Antibody Fv variants against archaeal elongation factor 1-beta

The target is elongation factor 1-beta from Archaea: MAKVGVVYKVYPKQDVDADTLMGKIKSELSPVSISAEDIAFGIKVIKAFFTYDDSEQGSSTMEEKLNGIDGVAQVEVDEESLI

The starting Fv, numbered sequentially along each chain, is: VH: EVQLVESGGGLVQPGGSLRLSCAASGFTLKELEMNWVRQAPGKGLEWVGEIRNIRFKYTTHYAESVKGRFTISRDDSKNSLYLQMNSLKTEDTAVYYCARFTRFVPPSDNTEPPSEPWGQGTTVTVSS VL: DIVMTQTPLSLSVTPGQPASISCKSSQSLLDSFGFTYLNWVLQKPGQSPQRLIYEASNRDSGVPDRFSGSGSGTDFTLKISRVEAEDVGVYYCMQYRDLYTFGQGTKLEIK

Predicted starting complex, target first:
Amino acid sequence: MAKVGVVYKVYPKQDVDADTLMGKIKSELSPVSISAEDIAFGIKVIKAFFTYDDSEQGSSTMEEKLNGIDGVAQVEVDEESLI
Amino acid sequence: EVQLVESGGGLVQPGGSLRLSCAASGFTLKELEMNWVRQAPGKGLEWVGEIRNIRFKYTTHYAESVKGRFTISRDDSKNSLYLQMNSLKTEDTAVYYCARFTRFVPPSDNTEPPSEPWGQGTTVTVSS
Amino acid sequence: DIVMTQTPLSLSVTPGQPASISCKSSQSLLDSFGFTYLNWVLQKPGQSPQRLIYEASNRDSGVPDRFSGSGSGTDFTLKISRVEAEDVGVYYCMQYRDLYTFGQGTKLEIK
């Protein structure tokens, strides 16, 4: 049975600490991996990796869940692959 | 059961064009990125280019040596991958492979990444 | 582009003796998750290439335990503890951190 791996980029709202937001995502959604990355001078993006059983519904639902976390400004799919 | 089969190779003169095909069976290309790799006689492997899936708008990327001359496309309904080669040069002479590579990030559950099948290759000879 | 440099380009080994192949990348292959984007690929005579080692150090299914991969960042090594006749072929390192690049290949022969 194939799994799908998806990396999301999660952009914090202005003045939201990336490490604090990362903790929220970790506790609420339990990603397989999560880290913060510098994308520009003083600006961080969070990268969160999730796996699903081969289902587009799972990926779509996770985007909604991520956008619903307080402090999230934007979510985008960075990478997707079968595992 | 998983198989990739290249076809369309042949002899062509410099400046000519050729179109290669790659048919997949035993798995579905729709959600996968696919790649072309070539190997000149007696030489090493050289990545040619990639095409991403529909989620990434079928975006393509190419090695500098072929950029502007080669075009990768796919037809997911036919489970097939294509390489259009234009303005061919003698240095394009090679065996051409299609291959699946995964942009896999590590799984937490120690799951082995999927296989990365290669076809048997199709030979392109560019010669006067 | 990330350049991959292999040494040696050719290796002749007495059966039963060890072999070691070095691969260096022009940029780090390690990401923020701790994932290392390096595979080792073997092309046996007359065959298509096949993945041998993934993520720098993990053997693919069916690969004998005499093969081991190690390294981090920019420096990687493939070792064969006891070379056998079936190990002949060309070994490539391949990065997949930013598109794909192969090393030049290392031809392993039995002397």

All structures and outcomes here are computed predictions, untested by experiment.

1. What happens with heavy-chain T102->L + R103->K in CDR-H3? Computed binding goes up, and this mutant becomes the parent sequence. T102 only grazes target S81 and L82, whereas leucine packs against L82. Lysine gives up the arginine's salt bridge to target E79, but lies against E79 and S81 and makes a backbone hydrogen bond to S81. Elsewhere, heavy-chain N53 gains a hydrogen bond to target E80, and heavy-chain D109 loses its salt bridge to target K3. Closer packing may explain the gain, though neither replacement can take the credit alone.

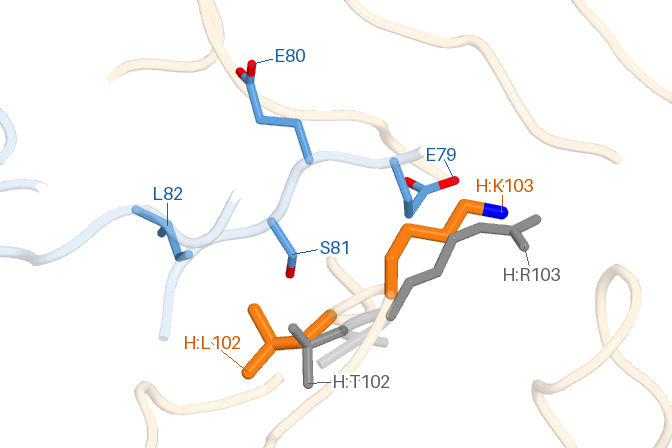
Heavy-chain T102->L + R103->K, with old side chains in gray, new ones in orange, and target E79, E80, S81 and L82 in blue. Throughout, dashed lines are the polar contacts of just the one model drawn; the text counts only contacts that most of the models share.

2. How does the neighbouring heavy-chain replacement F104->L fare? It raises computed binding and is carried forward. The phenylalanine spreads across target G5, V7, F49, E79 to S81, and I83. Leucine lets go of F49 and I83, keeps the rest and adds a backbone hydrogen bond to S81, although the heavy-chain N53 hydrogen bond is lost. The smaller side chain may let the loop settle against the target strand.

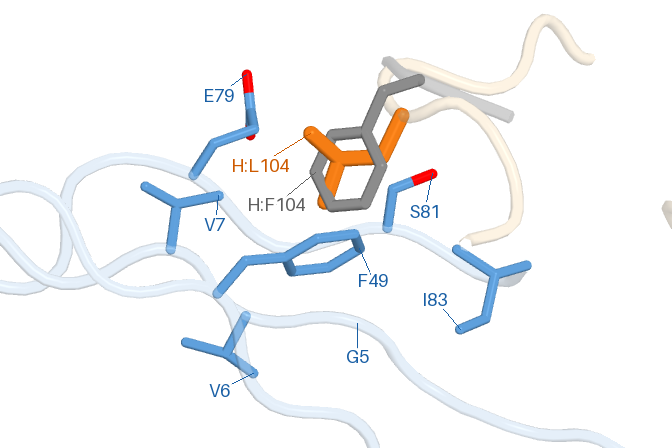
Heavy-chain F104->L among target G5, V7, F49, E79, S81 and I83.

3. What does light-chain F33->L do in CDR-L1? Computed binding rises, and the replacement joins the parent sequence. Leucine retains the ring's contacts with target V7, S33, I34 and K47 while dropping S35, A48 and F49. Light-chain S32 gains a backbone hydrogen bond to target S35, suggesting that a compact neighbour helps it approach. In the heavy chain, N53 regains its bond to target E80 and P106 meets target I83, while L102 eases off target L82.

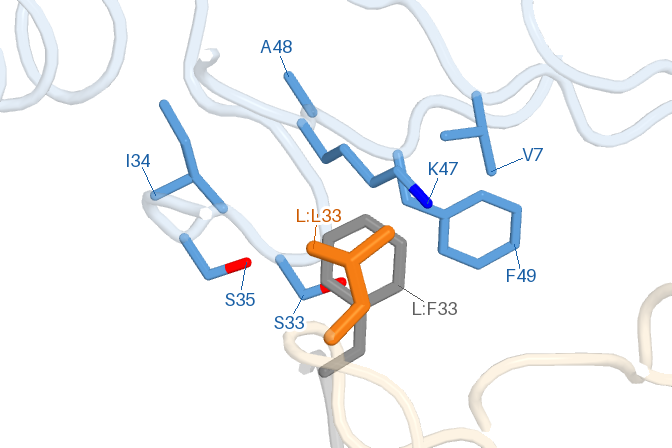
Light-chain F33->L beside target V7, S33, I34, S35, K47 and F49.

4. What follows from heavy-chain L102->N + L104->I? Computed binding falls steeply, so the parent sequence stays. Position 102 hardly reaches the target with either side chain. Isoleucine at 104 leaves target G5 and V7 for F49 and I83 and loses the backbone hydrogen bond to S81, while heavy-chain P107 comes away from target V32 and T51. The loop appears to shift, but this mutant cannot separate the two replacements.

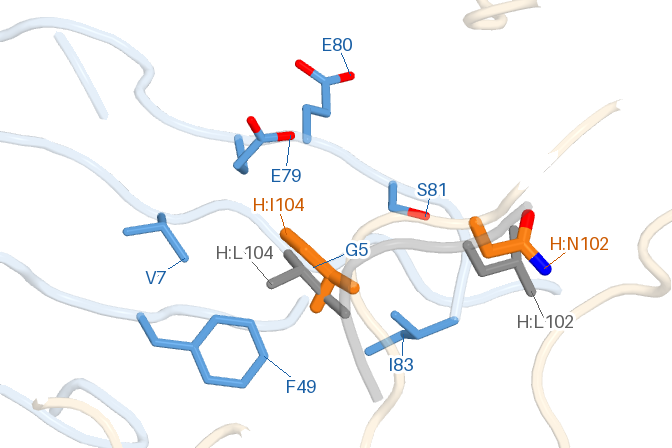
Heavy-chain L102->N + L104->I with target G5, V7, F49, S81 and I83.

5. Does heavy-chain R100->I in CDR-H3 make a difference? Yes, computed binding goes far down, and the mutant is set aside. Arginine just brushes target L82, and isoleucine has no lasting contact. Heavy-chain E31 also ends up near the like charge of target E80. These small changes do not readily explain so large a loss.

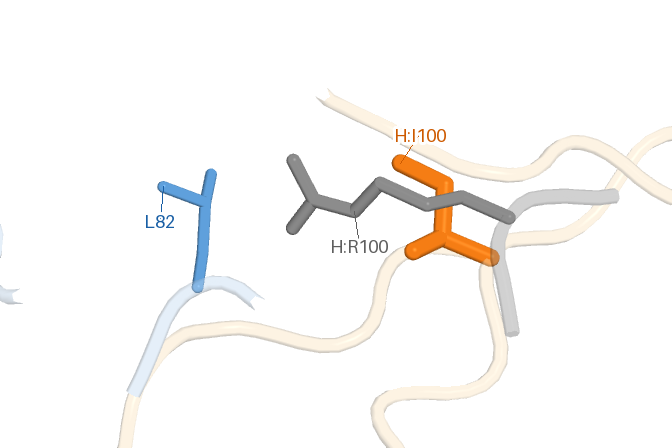
Heavy-chain R100->I near target L82.

6. What about heavy-chain R55->H + F56->G in CDR-H2? The pair lowers computed binding sharply and is not kept. R55 forms salt bridges with target E63 and E80, hydrogen-bonds to S59 and rests on V77 and E80; the shorter, mostly neutral histidine only lies against S59. F56 covers target V77, E79 and E80, which glycine has no side chain to reach. New hydrogen bonds from heavy-chain R52 to the target backbone apparently cannot offset the combined loss of charge pairing and packing.

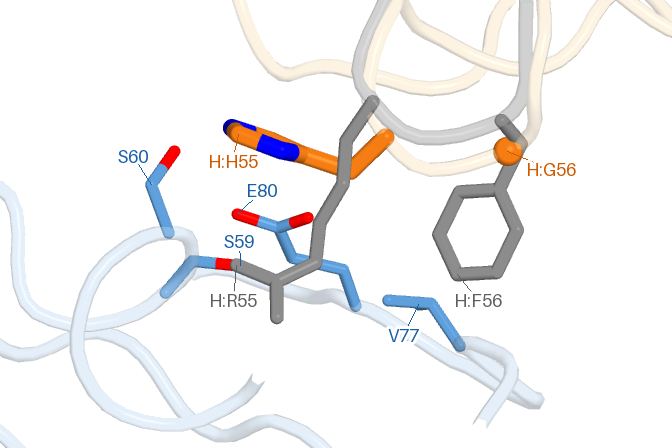
Heavy-chain R55->H + F56->G near target S59, S60, V77 and E80, with the old binder overlaid on the new pose.

7. How does the interface respond to heavy-chain L104->N? Computed binding drops a long way, and leucine stays. Asparagine is similar in size but polar, and it touches target F49 in place of G5, V7, E79 and S81. The backbone hydrogen bond to S81 disappears, as does heavy-chain P107's hold on target V32 and T51. An amide probably suits the nonpolar surface at G5 and V7 poorly.

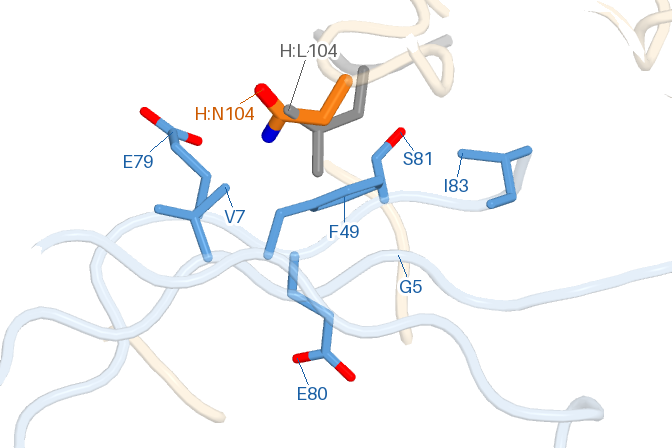
Heavy-chain L104->N among target G5, V7, F49, E79 and S81.

8. What does an added hydroxyl do in heavy-chain F56->Y? It sends computed binding sharply down, leaving the parent sequence unchanged. Where phenylalanine sits against target V77, E79 and E80, tyrosine merely skims V77 and E80. Heavy-chain R55 also loses its packing against target V77. There may be no room for the hydroxyl unless the ring moves.

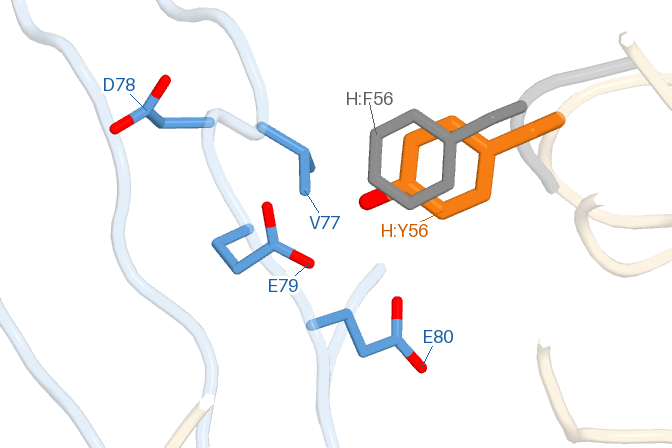
Heavy-chain F56->Y beside target V77, D78, E79 and E80.

9. What comes of reversing a CDR-H1 charge with heavy-chain E31->K? Computed binding is about level, and the replacement is not adopted. Glutamate has no stable target contact, while lysine forms a salt bridge with target D54. Such a pair may bring little if it is exposed, since water already accommodates both charges well.

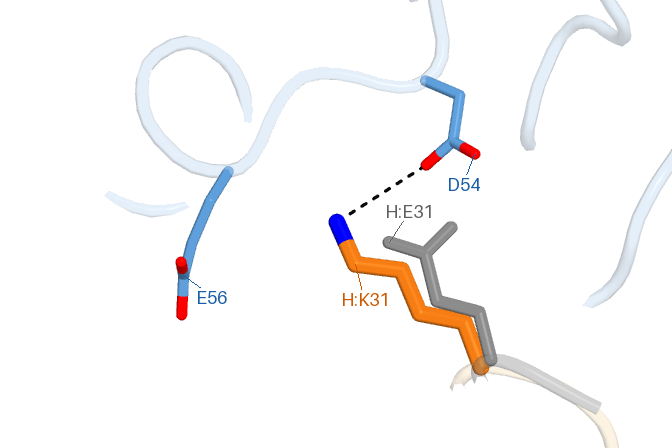
Heavy-chain E31->K near target D54 and E56.

10. Where does light-chain L33->Y take computed binding? Far down, so leucine is retained. Leucine nestles among target V7, S33, I34 and K47, but the tyrosine mutant cannot be placed reliably on the target, so its contacts are unknown. Excess bulk is a plausible cause, given that phenylalanine also trails leucine here.

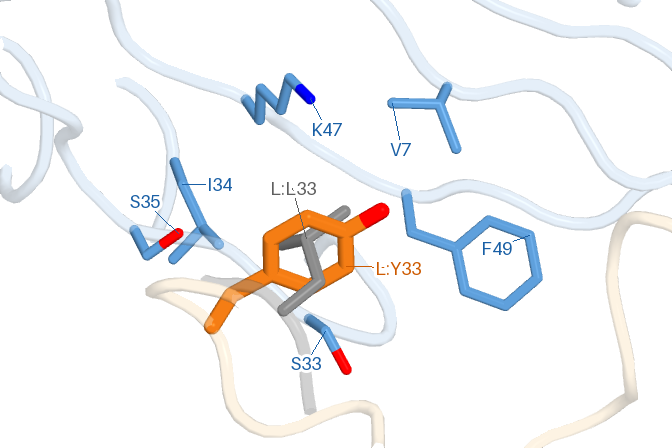
Light-chain L33->Y with target V7, S33, I34, S35, K47 and F49.

11. Does shortening the acidic side chain with heavy-chain E31->D matter? Computed binding hardly moves, and the parent sequence stands. Neither residue holds a steady contact with the target, though the bond from heavy-chain N53 to target E80 is lost. Together with the lysine mutant, this suggests that position 31 is tolerant and that the N53 bond is not decisive by itself.

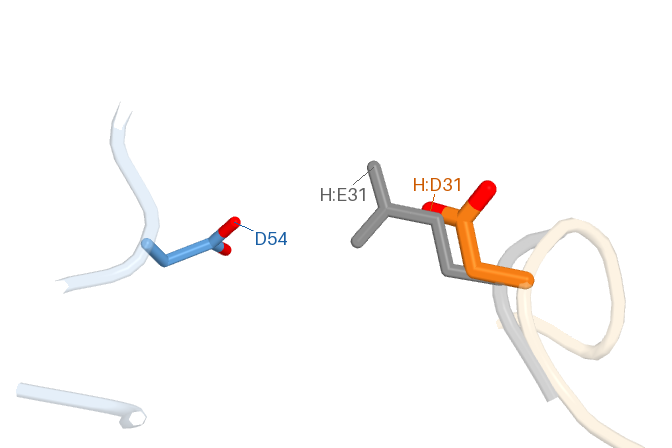
Heavy-chain E31->D near target D54.

12. What is the effect of light-chain S32->R + L33->F? Computed binding goes down heavily, and neither replacement is kept. In the parent sequence, serine hydrogen-bonds to target S35 and leucine packs beside it, whereas the mutant's placement is too uncertain to assign contacts. The second mutant differs from this one only in having serine at 32, and it does settle on the target. That points to the long, charged arginine as the source of the uncertainty.

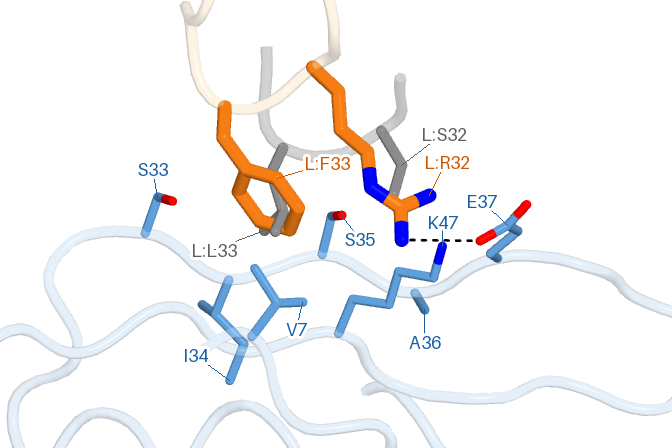
Light-chain S32->R + L33->F with target V7, S33 to E37, and K47.

13. How does a small polar residue perform in light-chain L33->S? There is a large fall in computed binding, and the mutant is dropped. Serine hydrogen-bonds to target S35 but surrenders leucine's packing against V7, S33, I34 and K47. The polar contact seems a poor exchange for covering that surface.

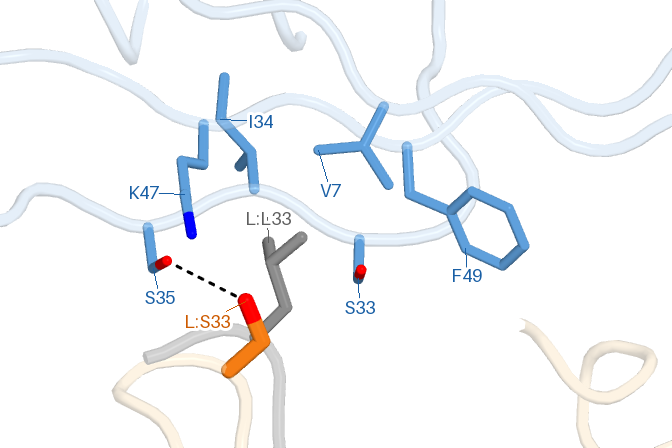
Light-chain L33->S beside target V7, S33, I34, S35 and K47.

14. And light-chain L33->N, which is closer to leucine in size? Computed binding again goes far down, so L33 remains. Asparagine hydrogen-bonds to target S33 and S35, including the S35 backbone, yet leucine's packing is gone. Taken together, the variants suggest that this site favors a medium-sized hydrophobic group over rings or polar groups.

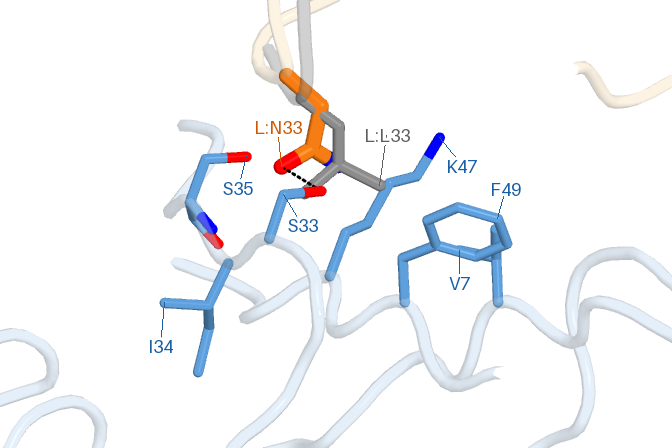
Light-chain L33->N among target V7, S33, I34, S35 and K47.

15. What does heavy-chain L104->I do on its own? It cuts computed binding severely and is not carried forward. As in the fourth mutant, isoleucine moves from target G5 and V7 to F49 and lacks the backbone hydrogen bond to S81. This replacement is therefore enough for a large loss without any change at 102. Since the two residues are isomers, shape is the likely reason: isoleucine branches right beside the backbone.

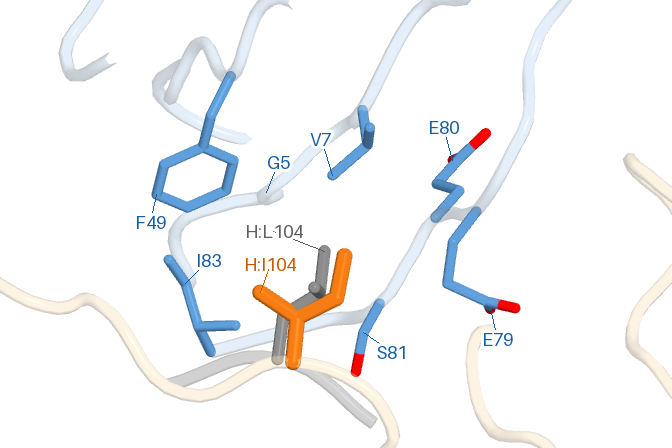
Heavy-chain L104->I with target G5, V7, F49, E79, E80 and S81.

16. How does light-chain S32->L compare with the parent sequence? Computed binding goes down, and serine is kept. Both residues lean on target E37, but leucine loses the side-chain and backbone hydrogen bonds to target S35. Unlike its neighbour at 33, this position seems to call for a small polar side chain.

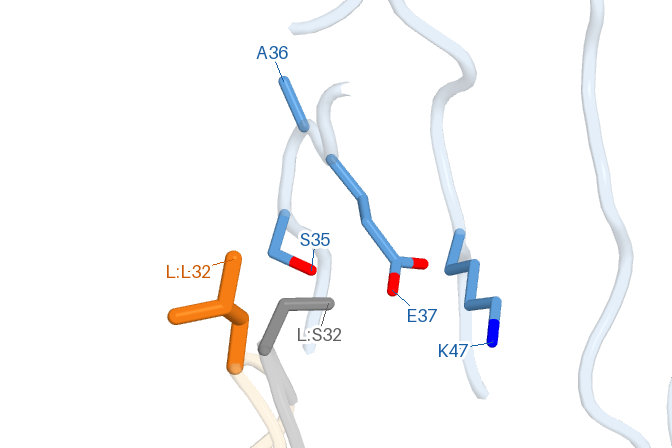
Light-chain S32->L near target S35, A36, E37 and K47.

17. What results from a different ring, heavy-chain F56->H? Computed binding declines, so phenylalanine stays. Histidine still touches target V77 and hydrogen-bonds to its backbone, but no longer covers E79 and E80. Heavy-chain L104 also loses its backbone bond to target S81. Phenylalanine's nonpolar ring probably fits this stretch better than either of the more polar rings.

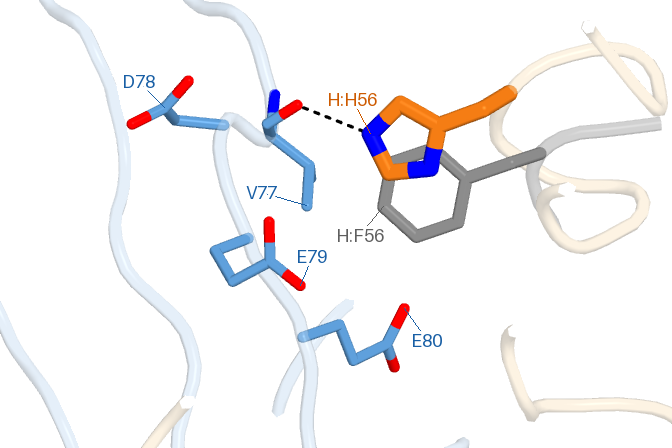
Heavy-chain F56->H beside target V77, D78, E79 and E80.

18. What changes with heavy-chain L102->S? Computed binding goes down, and the parent sequence is retained. Both side chains make only glancing contact with target S81 and L82. However, heavy-chain K103 and L104 lose their backbone hydrogen bonds to target S81, and heavy-chain N53 loses its bond to target E80. Leucine may act indirectly, by holding the loop in position.

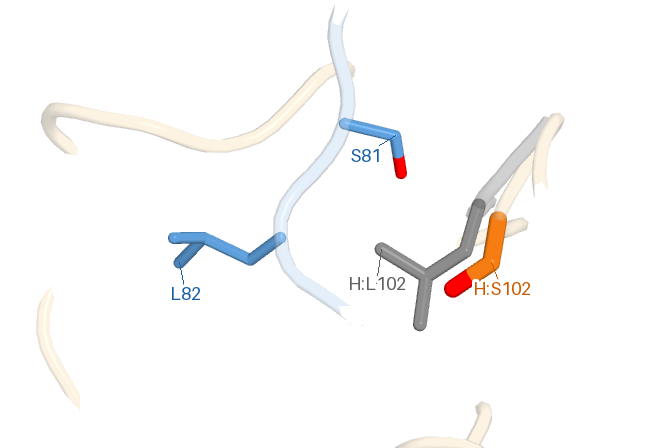
Heavy-chain L102->S near target S81 and L82.

The best design overall is the third mutant, which carries heavy-chain T102->L + R103->K + F104->L and light-chain F33->L. Its computed binding is far above that of the start, and its interface is predicted with confidence.

Its sequence is: VH: EVQLVESGGGLVQPGGSLRLSCAASGFTLKELEMNWVRQAPGKGLEWVGEIRNIRFKYTTHYAESVKGRFTISRDDSKNSLYLQMNSLKTEDTAVYYCARFLKLVPPSDNTEPPSEPWGQGTTVTVSS VL: DIVMTQTPLSLSVTPGQPASISCKSSQSLLDSLGFTYLNWVLQKPGQSPQRLIYEASNRDSGVPDRFSGSGSGTDFTLKISRVEAEDVGVYYCMQYRDLYTFGQGTKLEIK

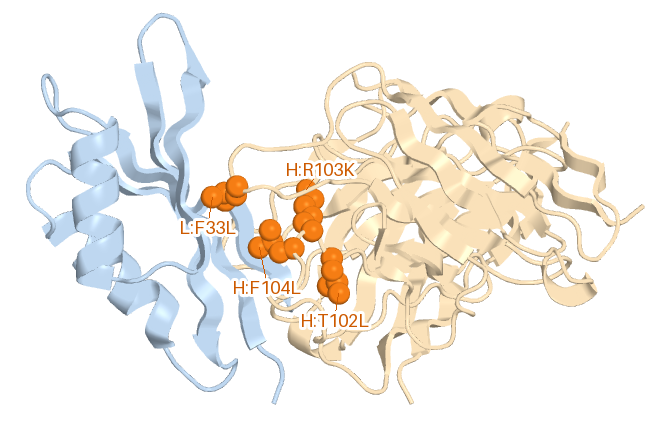
The whole final complex, with the target in pale blue, the binder in pale orange and side chains that differ from the start as orange spheres.

The predictions favor a binder that fits closely against the target's strands. In CDR-H3, they favor heavy-chain L104 over target G5 and V7, with backbone hydrogen bonds from heavy-chain K103 and L104 to target S81. Heavy-chain R100 and L102 are also preferred, despite little direct contact. In CDR-H2, they favor the long, positive heavy-chain R55 paired with target E63 and E80, though it is never varied alone, and the plain ring of heavy-chain F56 across target V77, E79 and E80. In CDR-L1, they favor a small hydrogen-bonding light-chain S32 at target S35, next to a compact hydrophobic light-chain L33 against target V7, S33, I34 and K47.

Heavy-chain position 31 accepts either charge. The predictions argue against isoleucine or asparagine at heavy-chain 104, polar rings at heavy-chain 56, bulk at light-chain 32, and aromatic or polar residues at light-chain 33. On this target, a side chain that gains a hydrogen bond of its own at the expense of snug packing tends to lower computed binding.